# Editing a minibinder against a DUF5655 protein

The target is a DUF5655 domain-containing protein from Hymenobacteraceae: MWTCPTCAQEFLRTNQTHSCLDKTEEDFLRGKSEVTVGLYRHFLEQYRTIGEFRVHPAKTMISLAKNTRFCSVHQLGRNFIDVCLPLNKVYDNTLCFHKIGHVGDQDINHYVRIYDKEDLNEEVLHYMKMAYDADALKGKSRS

The starting binder has 88 residues: SDFLDELRKGLENSENLDRMDLLFFLGRVFDRFANEEEVEEIIEILKEKLGEIKPDMPNLDEWVEDVVLEAWDDHLEFEAEQKAEENQ

In silico complex, binder last:
């Protein structure tokens, strides 16, 4: 256990590389186009119709969480956003996912690129709900 | 441990492991199975697995350590936020 003398955060390793300043949601949005910010806010608004969640800004992404982090916004592009939905199997018979990451069998990363508010259609909202509902089945480990 | 056994099993069929895939996977794993004592063993498991997938990758050891420690630190921040909310 090591405590950074500058920010007082605790780390597993002595002199662990880190940013002493935590990012806020605003830090991620700063300098982004109005189109991109609008897409991000619309995405959150649509997720609010599915259920309650917290916004957790991390080092490289903005995560949405309830029991665990069930969704992440990991790129705020020039005129698009990229989001990741963990789902419990591979859904490769649809066109809405631009990438699928096979890192495990139970939480398979499905990536959606959103260029327009209309890209958040009924099919995408269905997968958003699947990721949200799957979170309700996950418990935290005791440590 | 049961957690480490599930981690090895989940990685058995994994392909094309990049940084974002690992961050998302580890973040969700840590959110569910928070165990500080096993973080160093997770690093070693991933070094072995990625050494098989990406045998020519330079600085693999440092890359894996960076990804796992970032995921763990973010989990601790997430956990602290949940604890603060419970106390309100």
């Amino acid at each position: 256990m090591w405590t950074c003398p500058t920010c007082a955060q605790e780390f597993l390793r002595t002199n662990q590389t880190h940013s002493c300043l935590d990012k806020t949601e605003e830090d991620f949005l700063r300098g982004k186009s109005e189109v991109t910010v609008g897409l991000y806010r619309h995405f959150l608004e649509q997720y609010r119709t599915i259920g309650e969640f917290r916004v957790h800004p991390a080092k490289t992404m903005i995560s949405l969480a309830k029991n665990t982090r069930f969704c992440s916004v990991h790129q705020l592009g020039r005129n698009f956003i990229d989001v990741c939905l963990p789902l419990n199997k591979v859904y490769d018979n649809t066109l809405c996912f631009h990438k699928i990451g096979h890192v495990g069998d139970q939480d398979i990363n499905h990536y959606v690129r959103i260029y327009d508010k209309e890209d958040l259609n009924e099919e995408v909202l269905h997968y958003m709900k699947m990721a949200y509902d799957a979170d309700a089945l996950k418990g935290k480990s005791r440590s | 441990s049961d957690f480490l056994d599930e981690l090895r099993k989940g990685l058995e069929n994994s392909e094309n492991l990049d940084r974002m895939d690992l961050l998302f996977f580890l973040g969700r794993v840590f959110d569910r199975f928070a165990n500080e004592e096993e973080v160093e063993e997770i690093i070693e498991i991933l070094k072995e697995k990625l050494g098989e997938i990406k045998p020519d990758m330079p600085n693999l050891d440092e890359w894996v350590e960076d990804v796992v420690l970032e995921a763990w630190d973010d989990h601790l921040e997430f956990e602290a936020e949940q604890k603060a909310e419970e106390n309100q």

Binder helix 2 lies across the target's strands at S72, C84, N109 and Y111, while the preceding loop meets target H102 to G104. Helices 3 and 4 share target L12 and R13, and helix 4 continues toward target H56.

Structures and effects on binding are a prediction model's presumably reasonable guesses, not measurements. Each variant is compared with the parent sequence, the best design so far.

## 1. Q82E

Binder Q82, in helix 4, hydrogen-bonds to the backbone of target K66. The edit is computed to be neutral and is dropped. Glutamate forms salt bridges with target R54 and K140 instead, apparently an even trade.

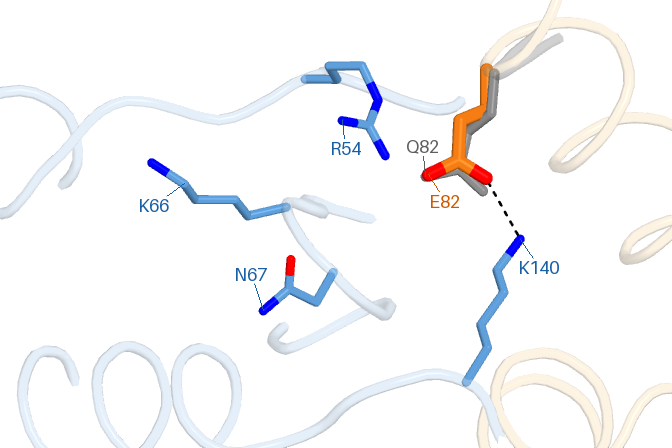
Q82E near target R54, K66 and K140, with the old side chain gray, the new orange and target residues blue. Throughout, dashed lines are the polar contacts of just the one model drawn; the discussion ignores those that don't recur across predictions.

## 2. S14A, G27H, K54M

Binder loop residue S14 hydrogen-bonds to the target backbone at V103 and G104. In helix 2, G27 bonds through its backbone to target R69, while binder K54 has no steady partner. The calculation favors this variant, which becomes the parent sequence.

A14 loses those bonds, but H27 rests against target M61 and R69. Filling the space beside glycine may help, though no edit is isolated.

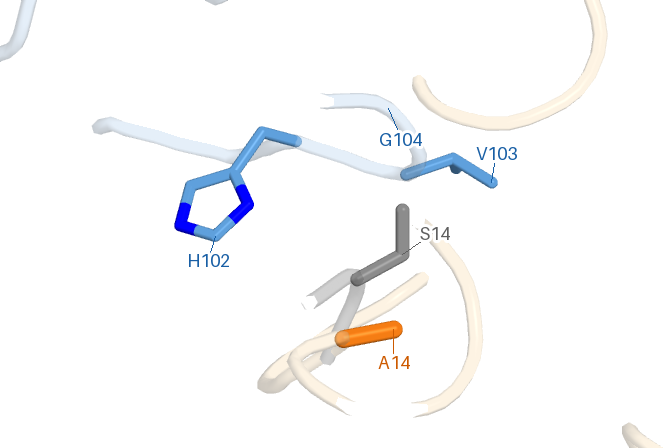
S14A beside target H102, V103 and G104.

## 3. F24I, N59D

In helix 2, F24 touches target M61, S72, H74, C84, N109 and Y111; binder loop residue N59 makes no lasting contact. The pair is superior by the score and is kept.

I24 retains target M61, C84 and N109, and the binder's loop gains contacts with target H102 and V103. The smaller side chain may let the binder settle better, although D59 could contribute indirectly.

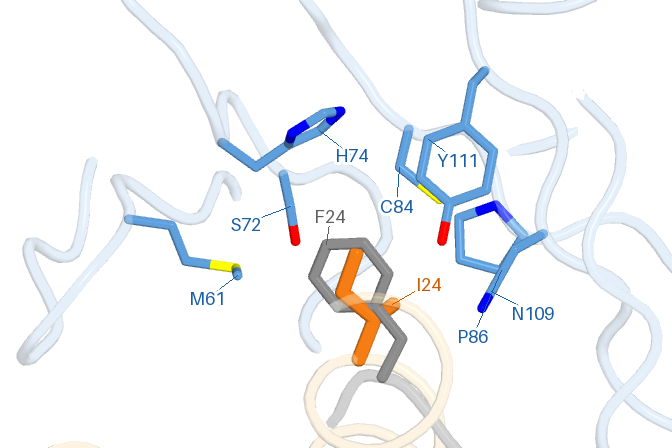
F24I among target M61, C84, N109 and Y111.

## 4. N16P

Binder N16, in the loop before helix 2, has no steady target contact. Proline is computed to be favorable and carries forward. It has no partner either, but binder L11 now reaches target V103. Proline restricts the backbone and may hold the loop in a useful shape.

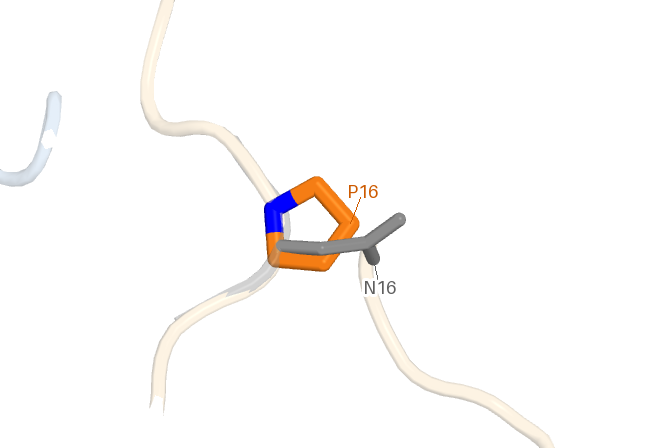
N16P, with no target residue near enough to draw.

## 5. D21V, D31Y, F78Y

In helix 2, D21 pairs with target K99 and hydrogen-bonds to Y111, while D31 pairs with target R69 and R142. Binder F78 lies against target H56, A65, T68 and R69. The calculation strongly disfavors the variant.

No reliable binding arrangement emerges, so the new contacts are unknown. Removing two salt-bridging aspartates is a plausible cause.

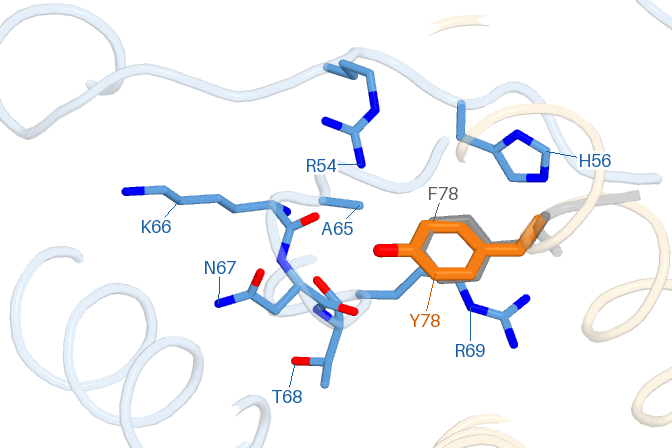
F78Y laid onto the earlier design's pose, near target H56, A65, T68 and R69.

## 6. E77A

In helix 4, E77 forms a salt bridge with target K59 but sits near the target's acidic D22. Alanine is about level by the score and is not adopted. It only grazes target H56; losing an attraction and a repulsion together may cancel out.

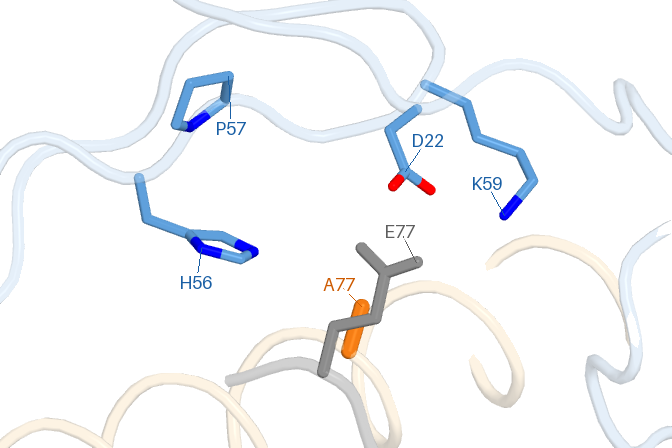
E77A near target D22, H56 and K59.

## 7. E15S, E40Y, D74Y

Binder E15 shares a backbone hydrogen bond with target H102, while binder E40 and D74 pair with target R13 and K59, respectively. These edits are computed to be very unfavorable.

S15 keeps the bond, Y40 touches target L12, and Y74 bonds to target T60, which binder E70 releases. The new contacts probably cannot repay the lost salt bridges.

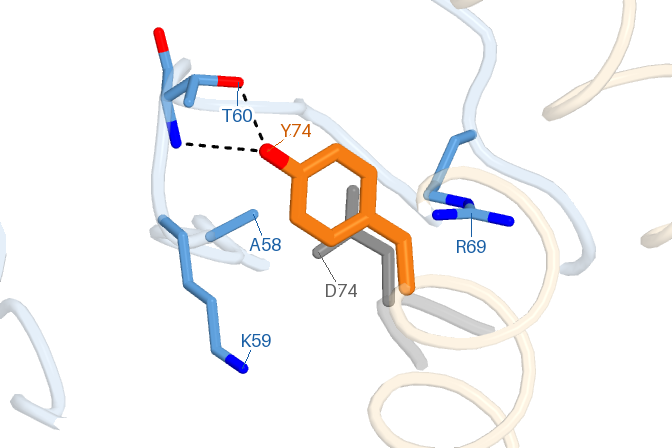
D74Y beside target A58, K59 and T60.

## 8. M20N, L69R

Binder M20 touches target H74 and Y111, and L69 in helix 4 covers target L12, R13 and Q16. The calculation is indifferent, so the parent sequence stays.

N20 hydrogen-bonds to target H74, binder R69 finds no steady partner, and other contacts with target L12 and R13 disappear. A gain may be offsetting a loss.

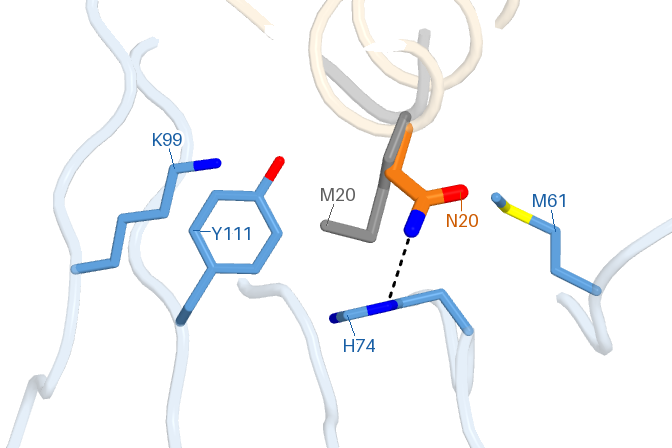
M20N near target M61, H74 and Y111.

## 9. N13K, L17P, A34P

Of these binder loop residues, only L17 has a steady contact, with target V103. The variant is superior by the score and becomes the parent sequence.

K13 and P17 merely brush target H102 and V103, and P34 has no partner. Contacts do not explain the gain; stiffer loops might.

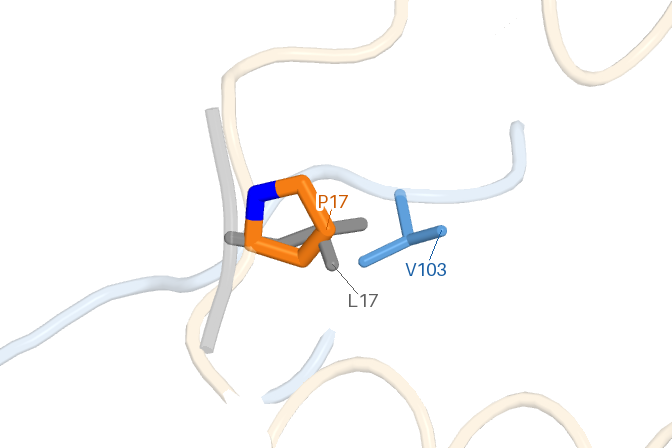
L17P beside target V103.

## 10. I24F

Binder I24 nestles against target M61, S72, C84 and N109. Restoring phenylalanine is strongly disfavored by the calculation.

The ring adds target H74 and Y111, but binder A14 and E15 lose target V103 and H102. This single edit suggests that bulk here costs the neighboring loop its fit.

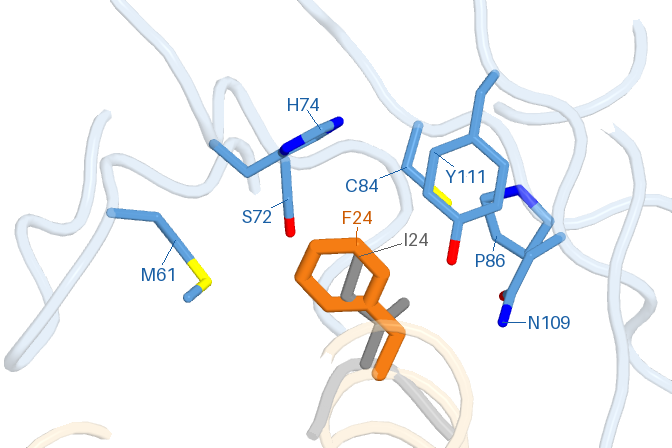
I24F among target M61, H74, C84 and Y111.

## 11. H27M, I43E, H75Y

Binder H27 contacts target M61 and R69, while binder I43 and H75 skim target R13 and R69, respectively. The set is computed to be neutral and is left behind.

M27 keeps similar packing without the backbone bond, and E43 and Y75 remain peripheral. Position 27 may not need histidine specifically.

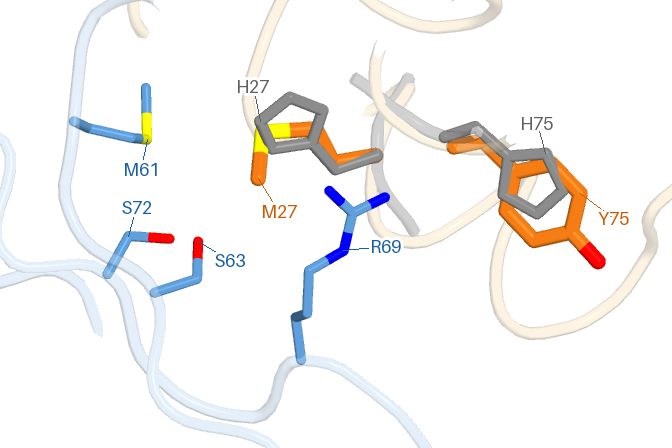
H27M and H75Y with target M61, S63, R69 and S72.

## 12. I24M, E65M, Q82N

Binder I24 sits on the target's strands. In helix 4, E65 pairs with target R13, and Q82 lightly touches target R54, K66 and N67. The result is far inferior by the score.

M65 loses the salt bridge, and N82 bonds to target R54. Like phenylalanine, M24 reaches target H74 and Y111 while binder A14 and E15 lose their contacts, suggesting a similar misfit.

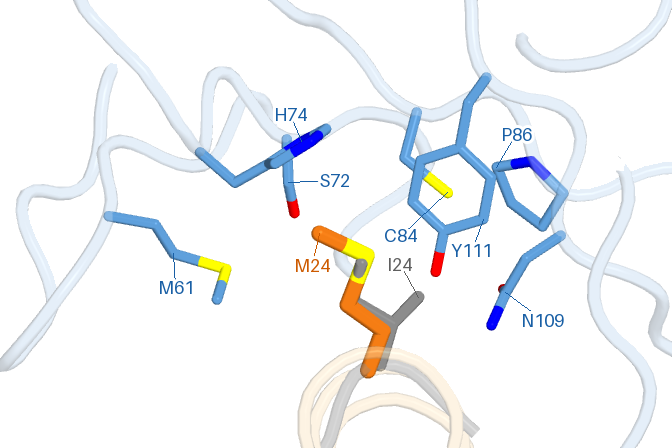
I24M among target M61, H74, C84 and Y111.

## 13. I24F, D73E

Binder I24 touches target C84 and its surroundings, and D73 in helix 4 leans on target F11. Together the edits are computed to be highly unfavorable.

E73 still meets target F11, but the binder again loses loop contacts with target H102 and V103. Given variant 10, I24F is probably explanation enough.

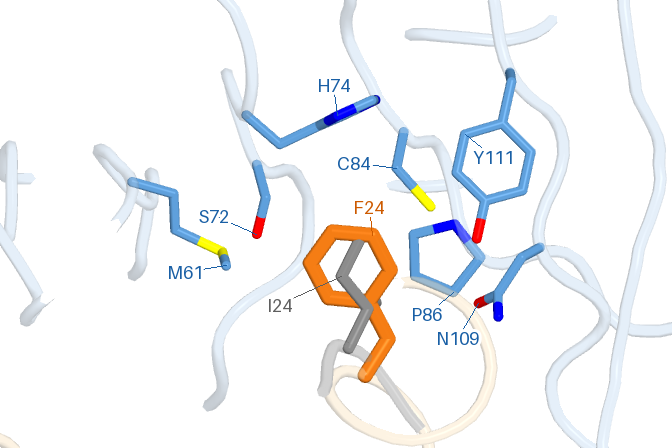
I24F with target S72, H74, N109 and Y111.

## 14. E15Q, D21G, L23P

Binder E15 contacts target H102. In helix 2, D21 bonds to target K99, N109 and Y111, and L23 touches target M61. The calculation disfavors this combination.

Q15 preserves its contacts, but G21 and P23 hardly reach the target. Both tend to destabilize helices, which may compound the loss of the aspartate's bonds.

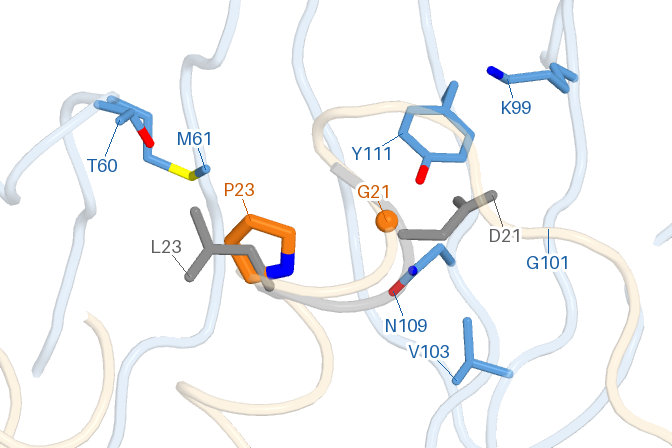
D21G and L23P near target M61, K99, N109 and Y111.

## 15. L23Y, F25E, I43D

Binder L23 rests on target M61, binder F25 covers target V103 and G104, and binder I43 grazes target R13. By the score, the variant is greatly inferior.

Y23 and D43 keep the same partners. E25 bonds to the backbone of target D105 but sits near its negative charge. Repulsion and the loss of aromatic packing are likely costs.

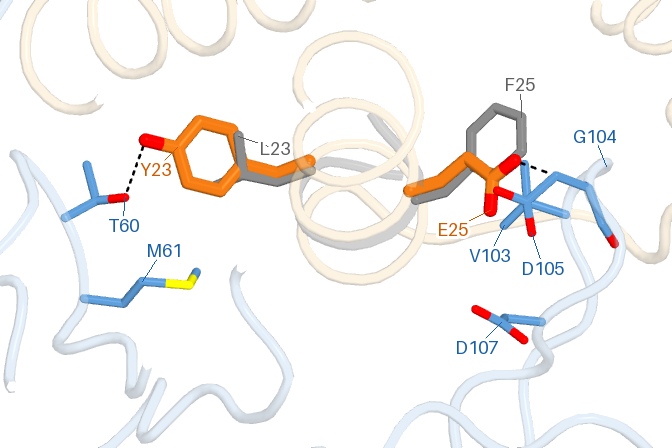
F25E and L23Y near target M61, V103 and D105.

## 16. A14G, F25Y, D73A

Binder A14 and F25 both touch target V103, and binder D73 meets target F11. The edits are computed to be unfavorable.

Y25 adds target D107 and A73 adds target Q16, but binder G14, E15 and E65 lose contacts. Glycine may loosen the loop, though the edits cannot be separated.

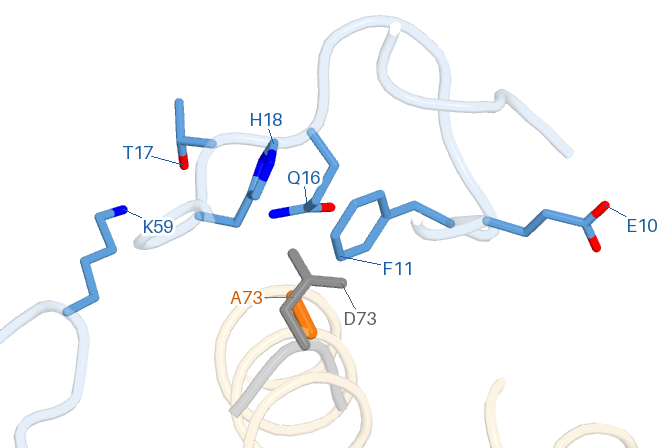
D73A near target F11, Q16 and H18.

## What this target wants

Variant 9 is the best design, far superior to the start by the score. It carries N13K, S14A, N16P, L17P, F24I, G27H, A34P, K54M and N59D.

Its sequence is: SDFLDELRKGLEKAEPPDRMDLLIFLHRVFDRFPNEEEVEEIIEILKEKLGEIMPDMPDLDEWVEDVVLEAWDDHLEFEAEQKAEENQ

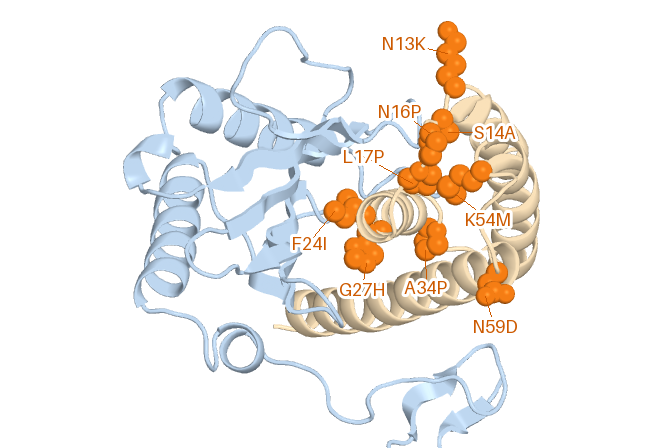
The final complex, target pale blue and binder pale orange, with side chains that differ from the start as orange spheres.

The predictions favor an interface centered on binder helix 2, with compact, hydrophobic isoleucine at 24 and, less certainly, phenylalanine at 25 and a side chain at 27 that can reach target M61. In the preceding loop they favor proline at 16, with A14 and E15 held against target V103 and H102.

The favored designs also keep acidic D21, D31, E40 and D74 facing target K99, R69, R13 and K59, respectively, and aromatic F78 against target H56, though this evidence comes from combined edits. The calculations argue against longer or bulkier residues at 24 and, more tentatively, against an acid at 25, glycine or proline within helix 2, and removing several salt bridges at once.